Editing a nanobody against a Desulfuromonas thiophila glutaredoxin

The target was a glutaredoxin from Desulfuromonas thiophila, a member of a family of small redox proteins.

Target sequence: MPEIHFYFSPLCPRCRGARRELERLRQQRPDLTIEEINVLRQPLRSWRAGIRLIPALQAGAQHLSGLWLNPAQLQAFLDRLDADNDRLD

Starting nanobody sequence: QVQLQESGGGLVQPGGSLRLSCAASGSISIFTVVGWYRQAPGKQRELVAAIASGGDTDYADSVKGRFTISRDNAKNTVYLQMNSLKPEDTAVYYCTANHFLRGNTYWGQGTQVTVSS

Modelled complex:
């Protein structure tokens, strides 16, 4: 499983909800590794990763971003990661 | 709505210098990242240089030490100083800017740089 990168800003109210959902997922999936990346502190790292809108998640080849990241989108993202990981065998 | 316009391209001999300018129709201080990409014929568009709102810069390995990005927020302009130009630098150079909270990415129309004898 690749590390999940969560891109956020302290100035982003929408990011609070996404963080809450990620913490819930971490409790359900202890195999997940999540790094939080503040785009104001690391804007060029975020840009090189292809991030253009926060909140955003990136892991391996998978990306998810949007104004509101809901539980269904997060689960679909995890399902894509699991599918990619199975193909790597 | 922000428009970006590049200028300063042209034909130059190997080893020569050019300074590209990117003028914005609005304030560039609102963008978290502004930068330059280039695309040579038959190649993918690639990052050349980027500058963050806090002043940090990043460069492609192929241009490090030769190119310098800078910004002047008062003039709403981003610059790319290109020194020690090589034929491999021949491309259309595009200015870009992004605001992570709003997700808007703006691109200019491009300016041609040709490095040839």
């Amino acid at each position: 499983m690749p590390e999940i990168h969560f891109y956020f800003s302290p100035l982003c109210p929408r990011c609070r909800g996404a963080r809450r959902e990620l913490e819930r997922l971490r409790q359900q999936r202890p195999d997940l590794t999540i790094e939080e990346i503040n785009v104001l502190r690391q804007p060029l790292r975020s840009w090189r990763a292809g991030i253009r809108l926060i909140p955003a998640l990136q892991a391996g080849a998978q990306h998810l971003s949007g104004l509101w990241l809901n539980p269904a989108q997060l689960q679909a993202f995890l399902d894509r990661l699991d599918a990619d990981n199975d193909r790597l065998d | 709505q922000v428009q970006l316009q590049e200028s300063g391209g042209g034909l130059v001999q190997p080893g020569g210098s050019l300074r590209l300018s990117c003028a914005a129709s609005g304030s560039i201080s609102i963008f978290t990242v502004v930068g330059w990409y280039r695309q040579a014929p038959g190649k993918q568009r690639e990052l050349v240089a980027a500058i963050a709102s806090g002043g940090d810069t990043d460069y492609a390995d192929s241009v490090k030490g030769r190119f310098t990005i800078s910004r002047d927020n008062a003039k709403n302009t981003v610059y790319l100083q290109m020194n020690s130009l090589k034929p491999e630098d021949t491309a259309v150079y595009y200015c870009t800017a992004n605001h992570f909270l709003r997700g808007n990415t703006y691109w200019g129309q491009g300016t041609q740089v040709t490095v040839s004898s």

The site combined target helix residues, including R14, P43, L44, W47 and R48, with loop residues such as C12, V39, R52 and I54. Numbering ran sequentially along each chain, not by an antibody scheme. All structures and binding outcomes here were computed, and none was checked by experiment. Each candidate was made from the best design so far, the incumbent, and compared with it.

1. The predicted binding outcome for V34M with L101F, relative to the starting design, was a gain. In CDR3, L101 had rested against target C12 and I54; F101 lay against S9 and I54 and kept the backbone hydrogen bond to target R14. Position 34 in CDR1 made no lasting contact either way. The aromatic ring may have fitted these loops better, but neither edit was tested alone. Both were carried forward.

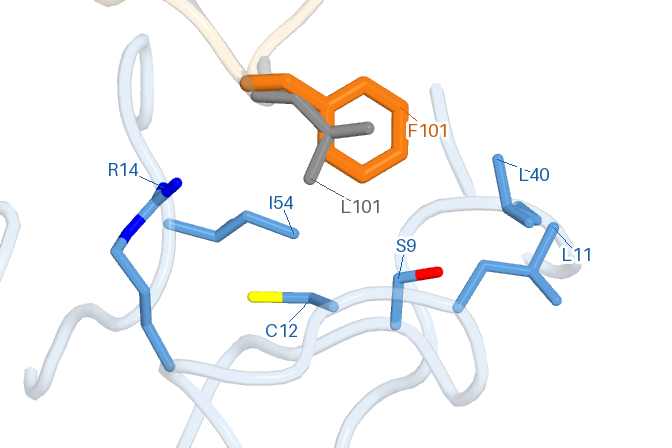
L101F is shown with the old side chain in gray, the new one in orange, and target S9, L11, C12, R14, L40 and I54 in blue. The close-ups each come from a single predicted structure, whose polar contacts are dashed; the discussion ignores those that don't recur across predictions.

2. The computed change in binding for I51L with F101Y was a decrease. Binder position 51 in CDR2 only grazed target L44, before and after. Y101 held on to target R14 and I54 but lost S9, so its added hydroxyl may have been awkward there, although I51L could have contributed. The incumbent stayed.

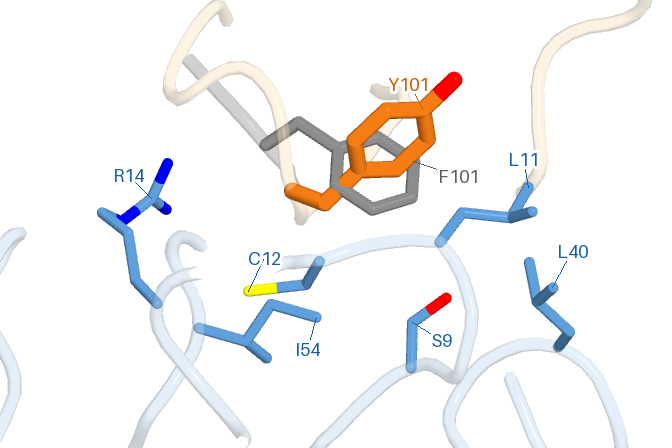
F101Y is shown among target S9, L11, C12, R14, L40 and I54.

3. Where N98V and F101L were made, predicted affinity slipped. N98 in CDR3 had touched target W47 and hydrogen-bonded to the backbone of target R52; valine, whose side chain cannot form that bond, simply leaned on R52. L101 traded target S9 and I54 for C12. Target W47 gained contact with binder L47 and A50 but lost its hydrogen bond to framework Y37. The missing polar bonds plausibly mattered, and neither edit was kept.

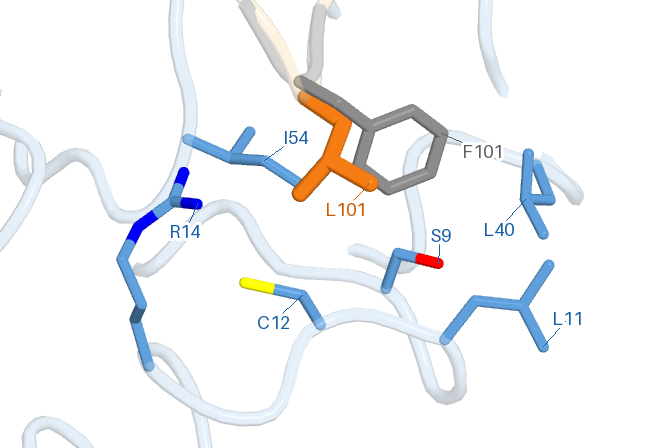
F101L is shown beside target S9, L11, C12, R14, L40 and I54.

4. The modelled outcome of D58V with G103M was a large loss of binding. D58 in CDR2 had formed a salt bridge with target R48, while G103 in CDR3 had skimmed target R52 and L53. The candidate could not be placed reliably and was dropped. Removing the negative charge was a likely cause, though the bulk added at 103 could also have hurt.

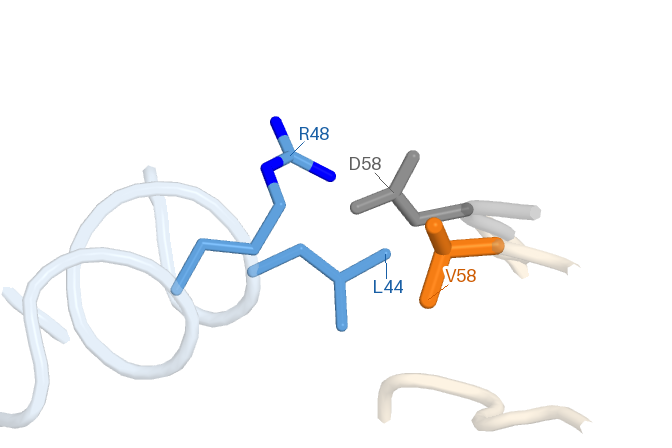
D58V is shown with target L44 and R48.

5. Against the incumbent, the F100W candidate lost heavily on predicted affinity. F100 in CDR3 had nestled among target V39, P43, S46, W47, I51, R52 and I54, its backbone hydrogen-bonded to that of I54. With tryptophan, no dependable binding geometry emerged, suggesting that the larger ring did not fit this largely nonpolar pocket. F100 stayed.

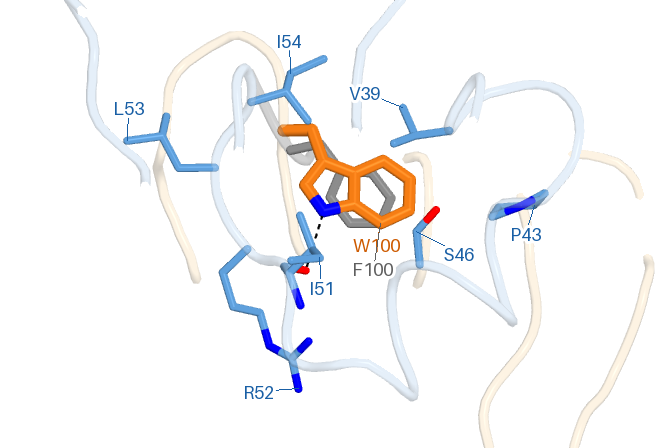
F100W is shown among target V39, P43, S46, I51, R52, L53 and I54.

6. For F100M with T105W, the predicted outcome was a large loss. Methionine replaced the flat ring in the pocket with a flexible chain, and tryptophan enlarged a CDR3 residue that had only brushed target W47 and R52. The resulting complex was too uncertain to show new contacts, and both edits were discarded.

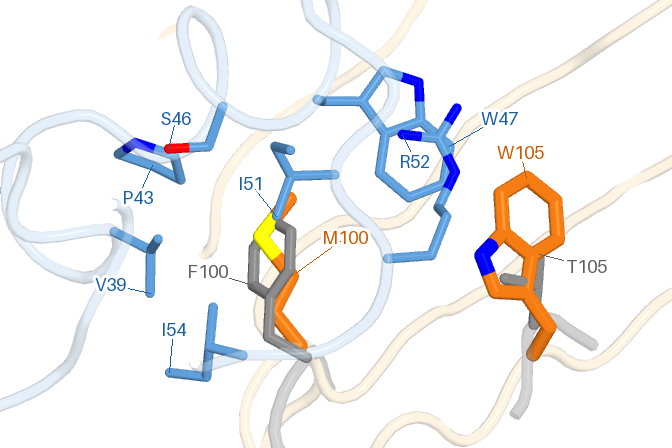
F100M and T105W are shown with target V39, P43, S46, W47, I51, R52 and I54.

7. The expected change in binding for D58R was a steep decrease. The edit put a positive charge where aspartate had paired with target R48, and the nanobody found no convincing placement. Together with the earlier valine candidate, this single edit suggested that the salt bridge was an important anchor. D58 was retained.

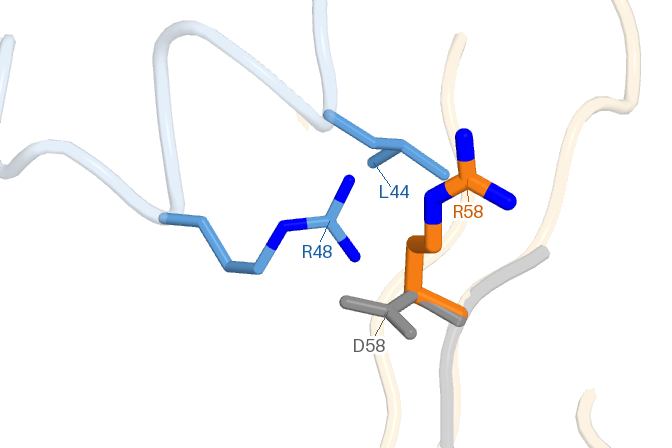
D58R is shown near target L44 and R48, with the candidate laid onto the incumbent's pose.

8. With A50P and G103F in place, modelled affinity fell. In CDR2, P50 pressed on target L44 and W47, which alanine had hardly reached. The nanobody shifted, and F103 met target V39, P43, S46, W47, I51 and I54, the pocket used by F100, which now reached target L11. Binder Y37 lost its hydrogen bond to target W47, and binder R102 approached the similarly charged target R14. The rearrangement apparently cost more than it gained, and the incumbent stood.

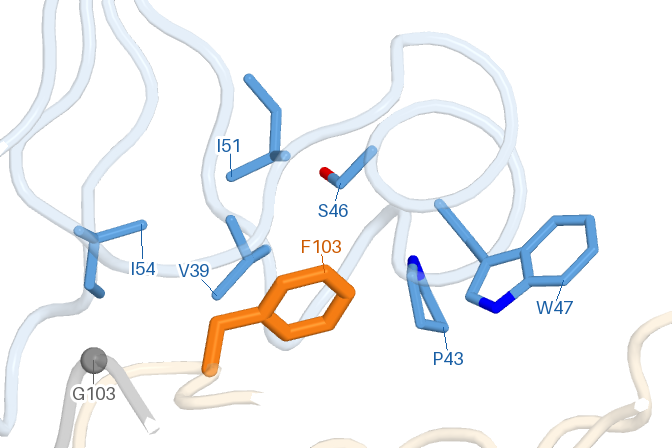
G103F is shown with target V39, P43, S46, W47, I51 and I54, with the old binder laid onto the new pose.

9. The outcome of F100Q was a large predicted loss of binding. No trustworthy arrangement was found for this candidate, and it was rejected. A polar amide was probably a poor substitute for a phenyl ring among target V39, P43 and I51. Alongside tryptophan and methionine, it suggested that both shape and hydrophobicity counted here.

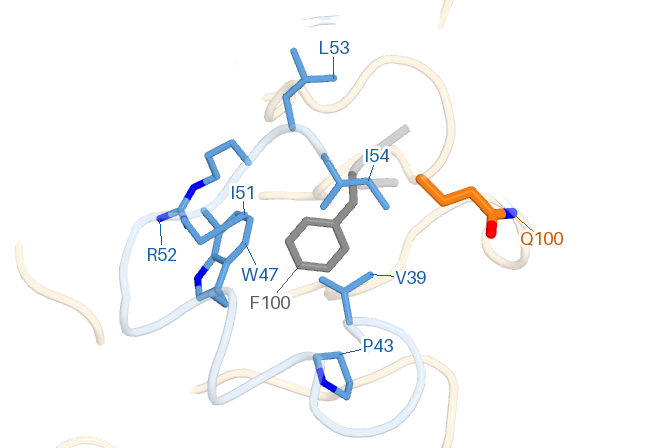
F100Q is shown overlaid on the incumbent's pose, among target V39, P43, W47, I51, R52, L53 and I54.

10. Compared with the incumbent, T105Y lost on computed affinity. Threonine had made only glancing contact with target W47 and R52. The tyrosine candidate could not be positioned with confidence, so contacts did not explain the loss. The edit was dropped.

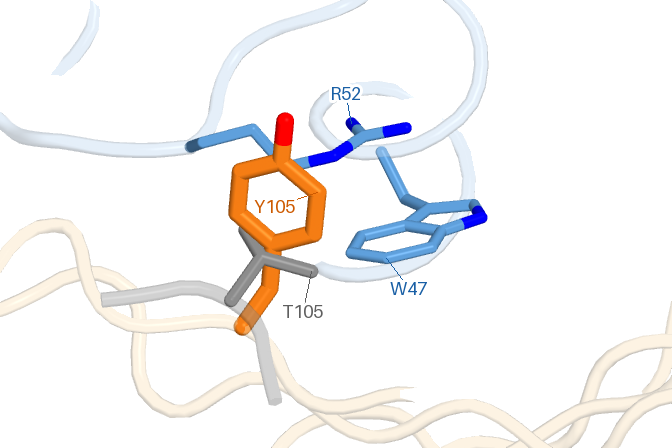
T105Y is shown beside target W47 and R52.

11. The predicted binding outcome for T32H was a large gain. In CDR1, threonine had scarcely touched target V39 and P43, whereas histidine settled against target L40. Elsewhere, binder N98 gained packing with target R52 and binder F101 with target L11, while F100 lost touch with target W47. The longer, ring-bearing side chain seemingly reached a nonpolar surface that threonine could not. This candidate became the incumbent.

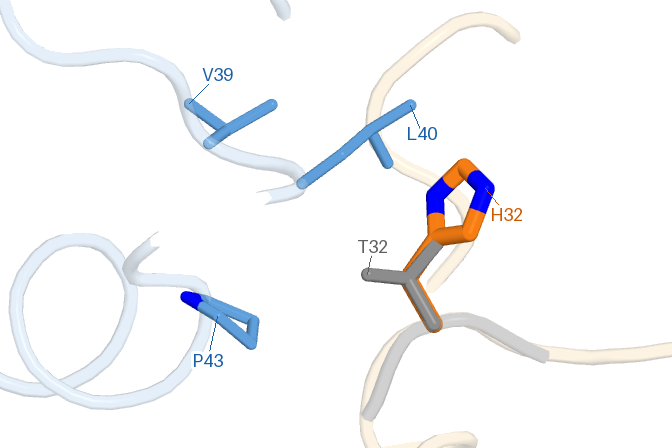
T32H is shown with target V39, L40 and P43.

12. The modelled change in binding for S53Y with H99D was an increase. Binder position 53 in CDR2 had no persistent target contact before or after, and position 99 in CDR3 stayed at the fringe of target R52. Aspartate might have offered longer-range attraction to that arginine, but direct contacts did not account for the gain. Both edits were carried forward.

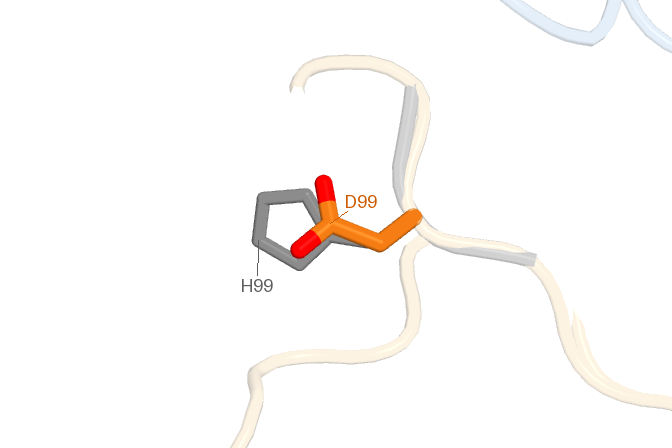
H99D is shown with no target residue close enough to be drawn.

13. Where N98W and T105Y were made, expected affinity dropped sharply. W98 still lay against target W47 and R52 but lacked asparagine's hydrogen bond to the R52 backbone, and Y105 now leaned on R52. Target W47 also lost its bond to binder Y37 and its packing with binder T96. As with valine, replacing N98 may have disturbed this cluster, although T105Y had already been unfavorable alone. Neither was kept.

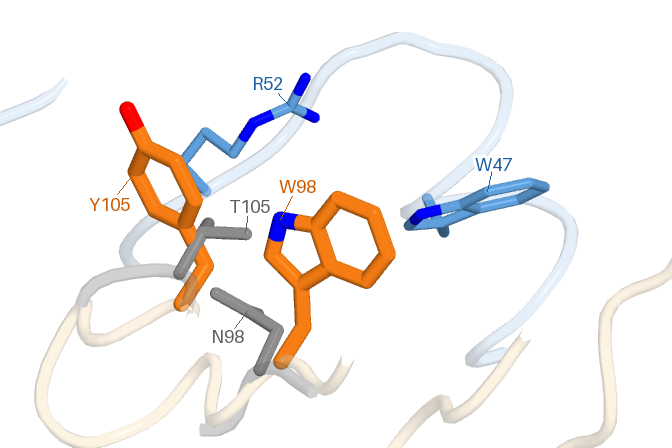
N98W and T105Y are shown with target W47 and R52.

14. The computed outcome of A52V with R102H was a large loss of binding. In CDR2, V52 met target P43 and L44 just as alanine had, and CDR3 position 102 remained marginal to target L53. Target L44 lost contact with binder V33 and gained it with D58. These modest changes hinted at crowding but did not explain so large a loss. The incumbent remained.

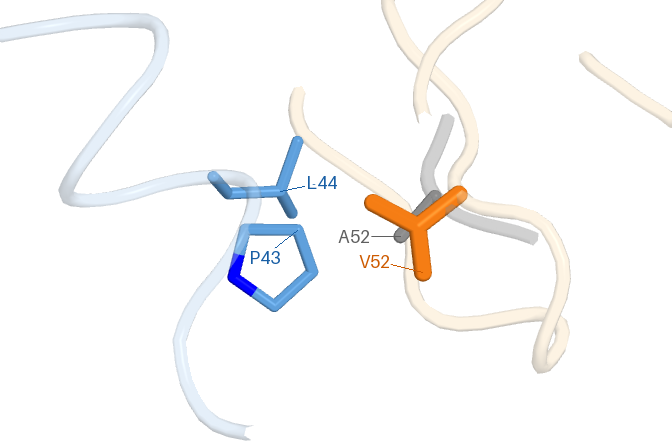
A52V is shown against target P43 and L44.

15. Against the incumbent, A50F lost on predicted affinity. Alanine had lightly touched target L44 and W47; phenylalanine packed against W47, and binder D58 gained packing with target R48. The added contacts did not explain the decline, though this result and the proline candidate were consistent with alanine fitting best. A50 stayed.

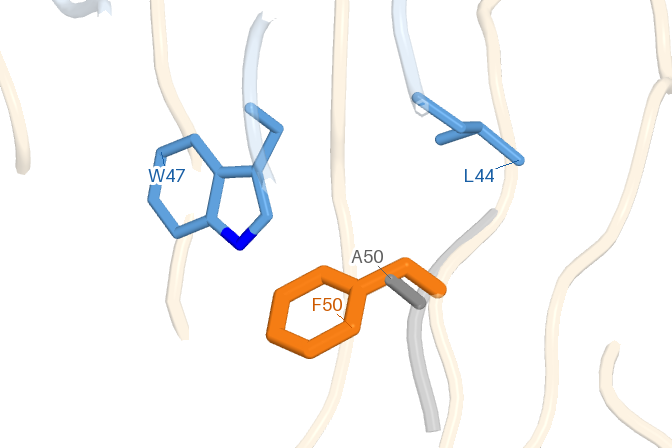
A50F is shown beside target L44 and W47.

16. For A52W with D99W, the modelled binding outcome was a large loss. Binder A52 had sat against target P43 and L44, and D99 had been just within reach of target R52. No reliable complex emerged. Crowding at the helix or removal of the negative charge could have been responsible, and both edits were rejected.

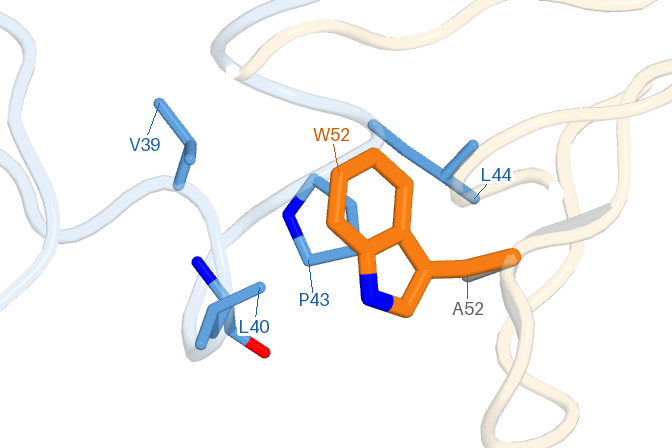
A52W is shown superimposed on the incumbent's pose, with target V39, L40, P43 and L44.

17. The predicted change in binding for F100Y with R102M was a large decrease. Y100 kept the pocket contacts and added hydrogen bonds to the backbone of target P43 and W47, but binder N98 lost its bond to target R52. M102, like arginine, only skirted target L53. Burying a hydroxyl may have cost more than the new bonds repaid, though the effect of R102M was not separated. Neither edit was adopted.

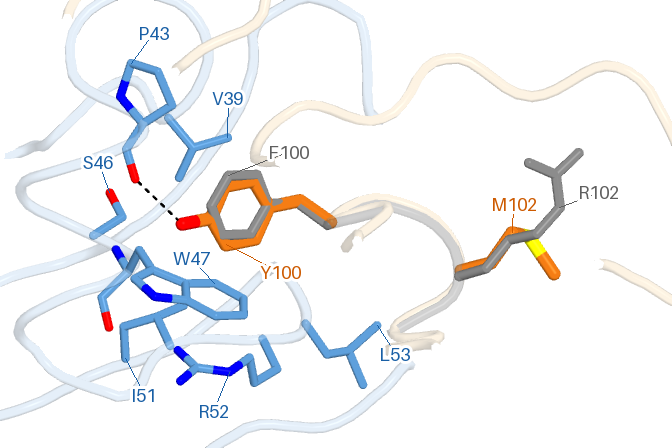
F100Y and R102M are shown with target V39, P43, S46, W47, I51, R52 and L53.

18. With V33L and T105G in place, computed affinity fell steeply. V33 in CDR1 had contacted target P43, L44 and W47; leucine lost L44. G105 formed a backbone hydrogen bond with target R52, but the nanobody shifted, bringing framework R45 near that same positive residue. Binder L47 gained target W47 and R48, while binder A52 left target P43 and L44, and Y37 lost its bond to W47. The disruption probably outweighed the new contacts, and the incumbent held.

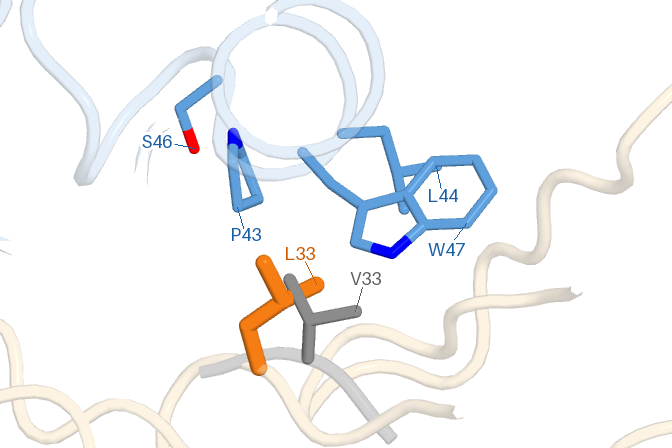
V33L is shown with target P43, L44, S46 and W47.

The best design overall was candidate 12, carrying T32H, V34M, S53Y, H99D and L101F. It was predicted to bind far better than the start, with a confidently modelled interface.

Final sequence: QVQLQESGGGLVQPGGSLRLSCAASGSISIFHVMGWYRQAPGKQRELVAAIAYGGDTDYADSVKGRFTISRDNAKNTVYLQMNSLKPEDTAVYYCTANDFFRGNTYWGQGTQVTVSS

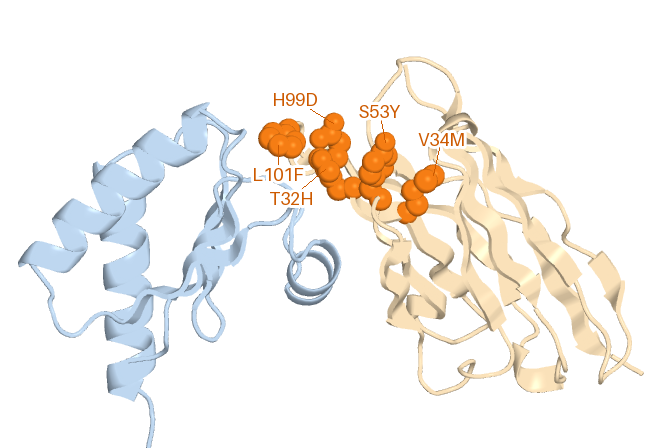
The final complex is shown with the target in pale blue, the binder in pale orange, and side chains that differ from the start as orange spheres.

The predictions favored a binder anchored by phenylalanine at 100, in the pocket around target V39, P43 and I51, and by aspartate at 58, opposite target R48. They favored histidine at 32 against target L40 and, less certainly, phenylalanine at 101 beside target S9, L11, C12 and I54. The best designs surrounded target W47 with binder V33, Y37, T96 and N98, preserved the hydrogen bonds of Y37 and N98, and kept small alanines at 50 and 52. M34, Y53 and D99 came in successful pairs, with their individual value unresolved. The predictions argued against replacing F100, removing the negative charge at 58, or adding bulk at 50 and 105, and, from paired edits only, at 52, 98 and 103. New contacts brought no predicted benefit when the existing hydrogen bonds were lost along the way.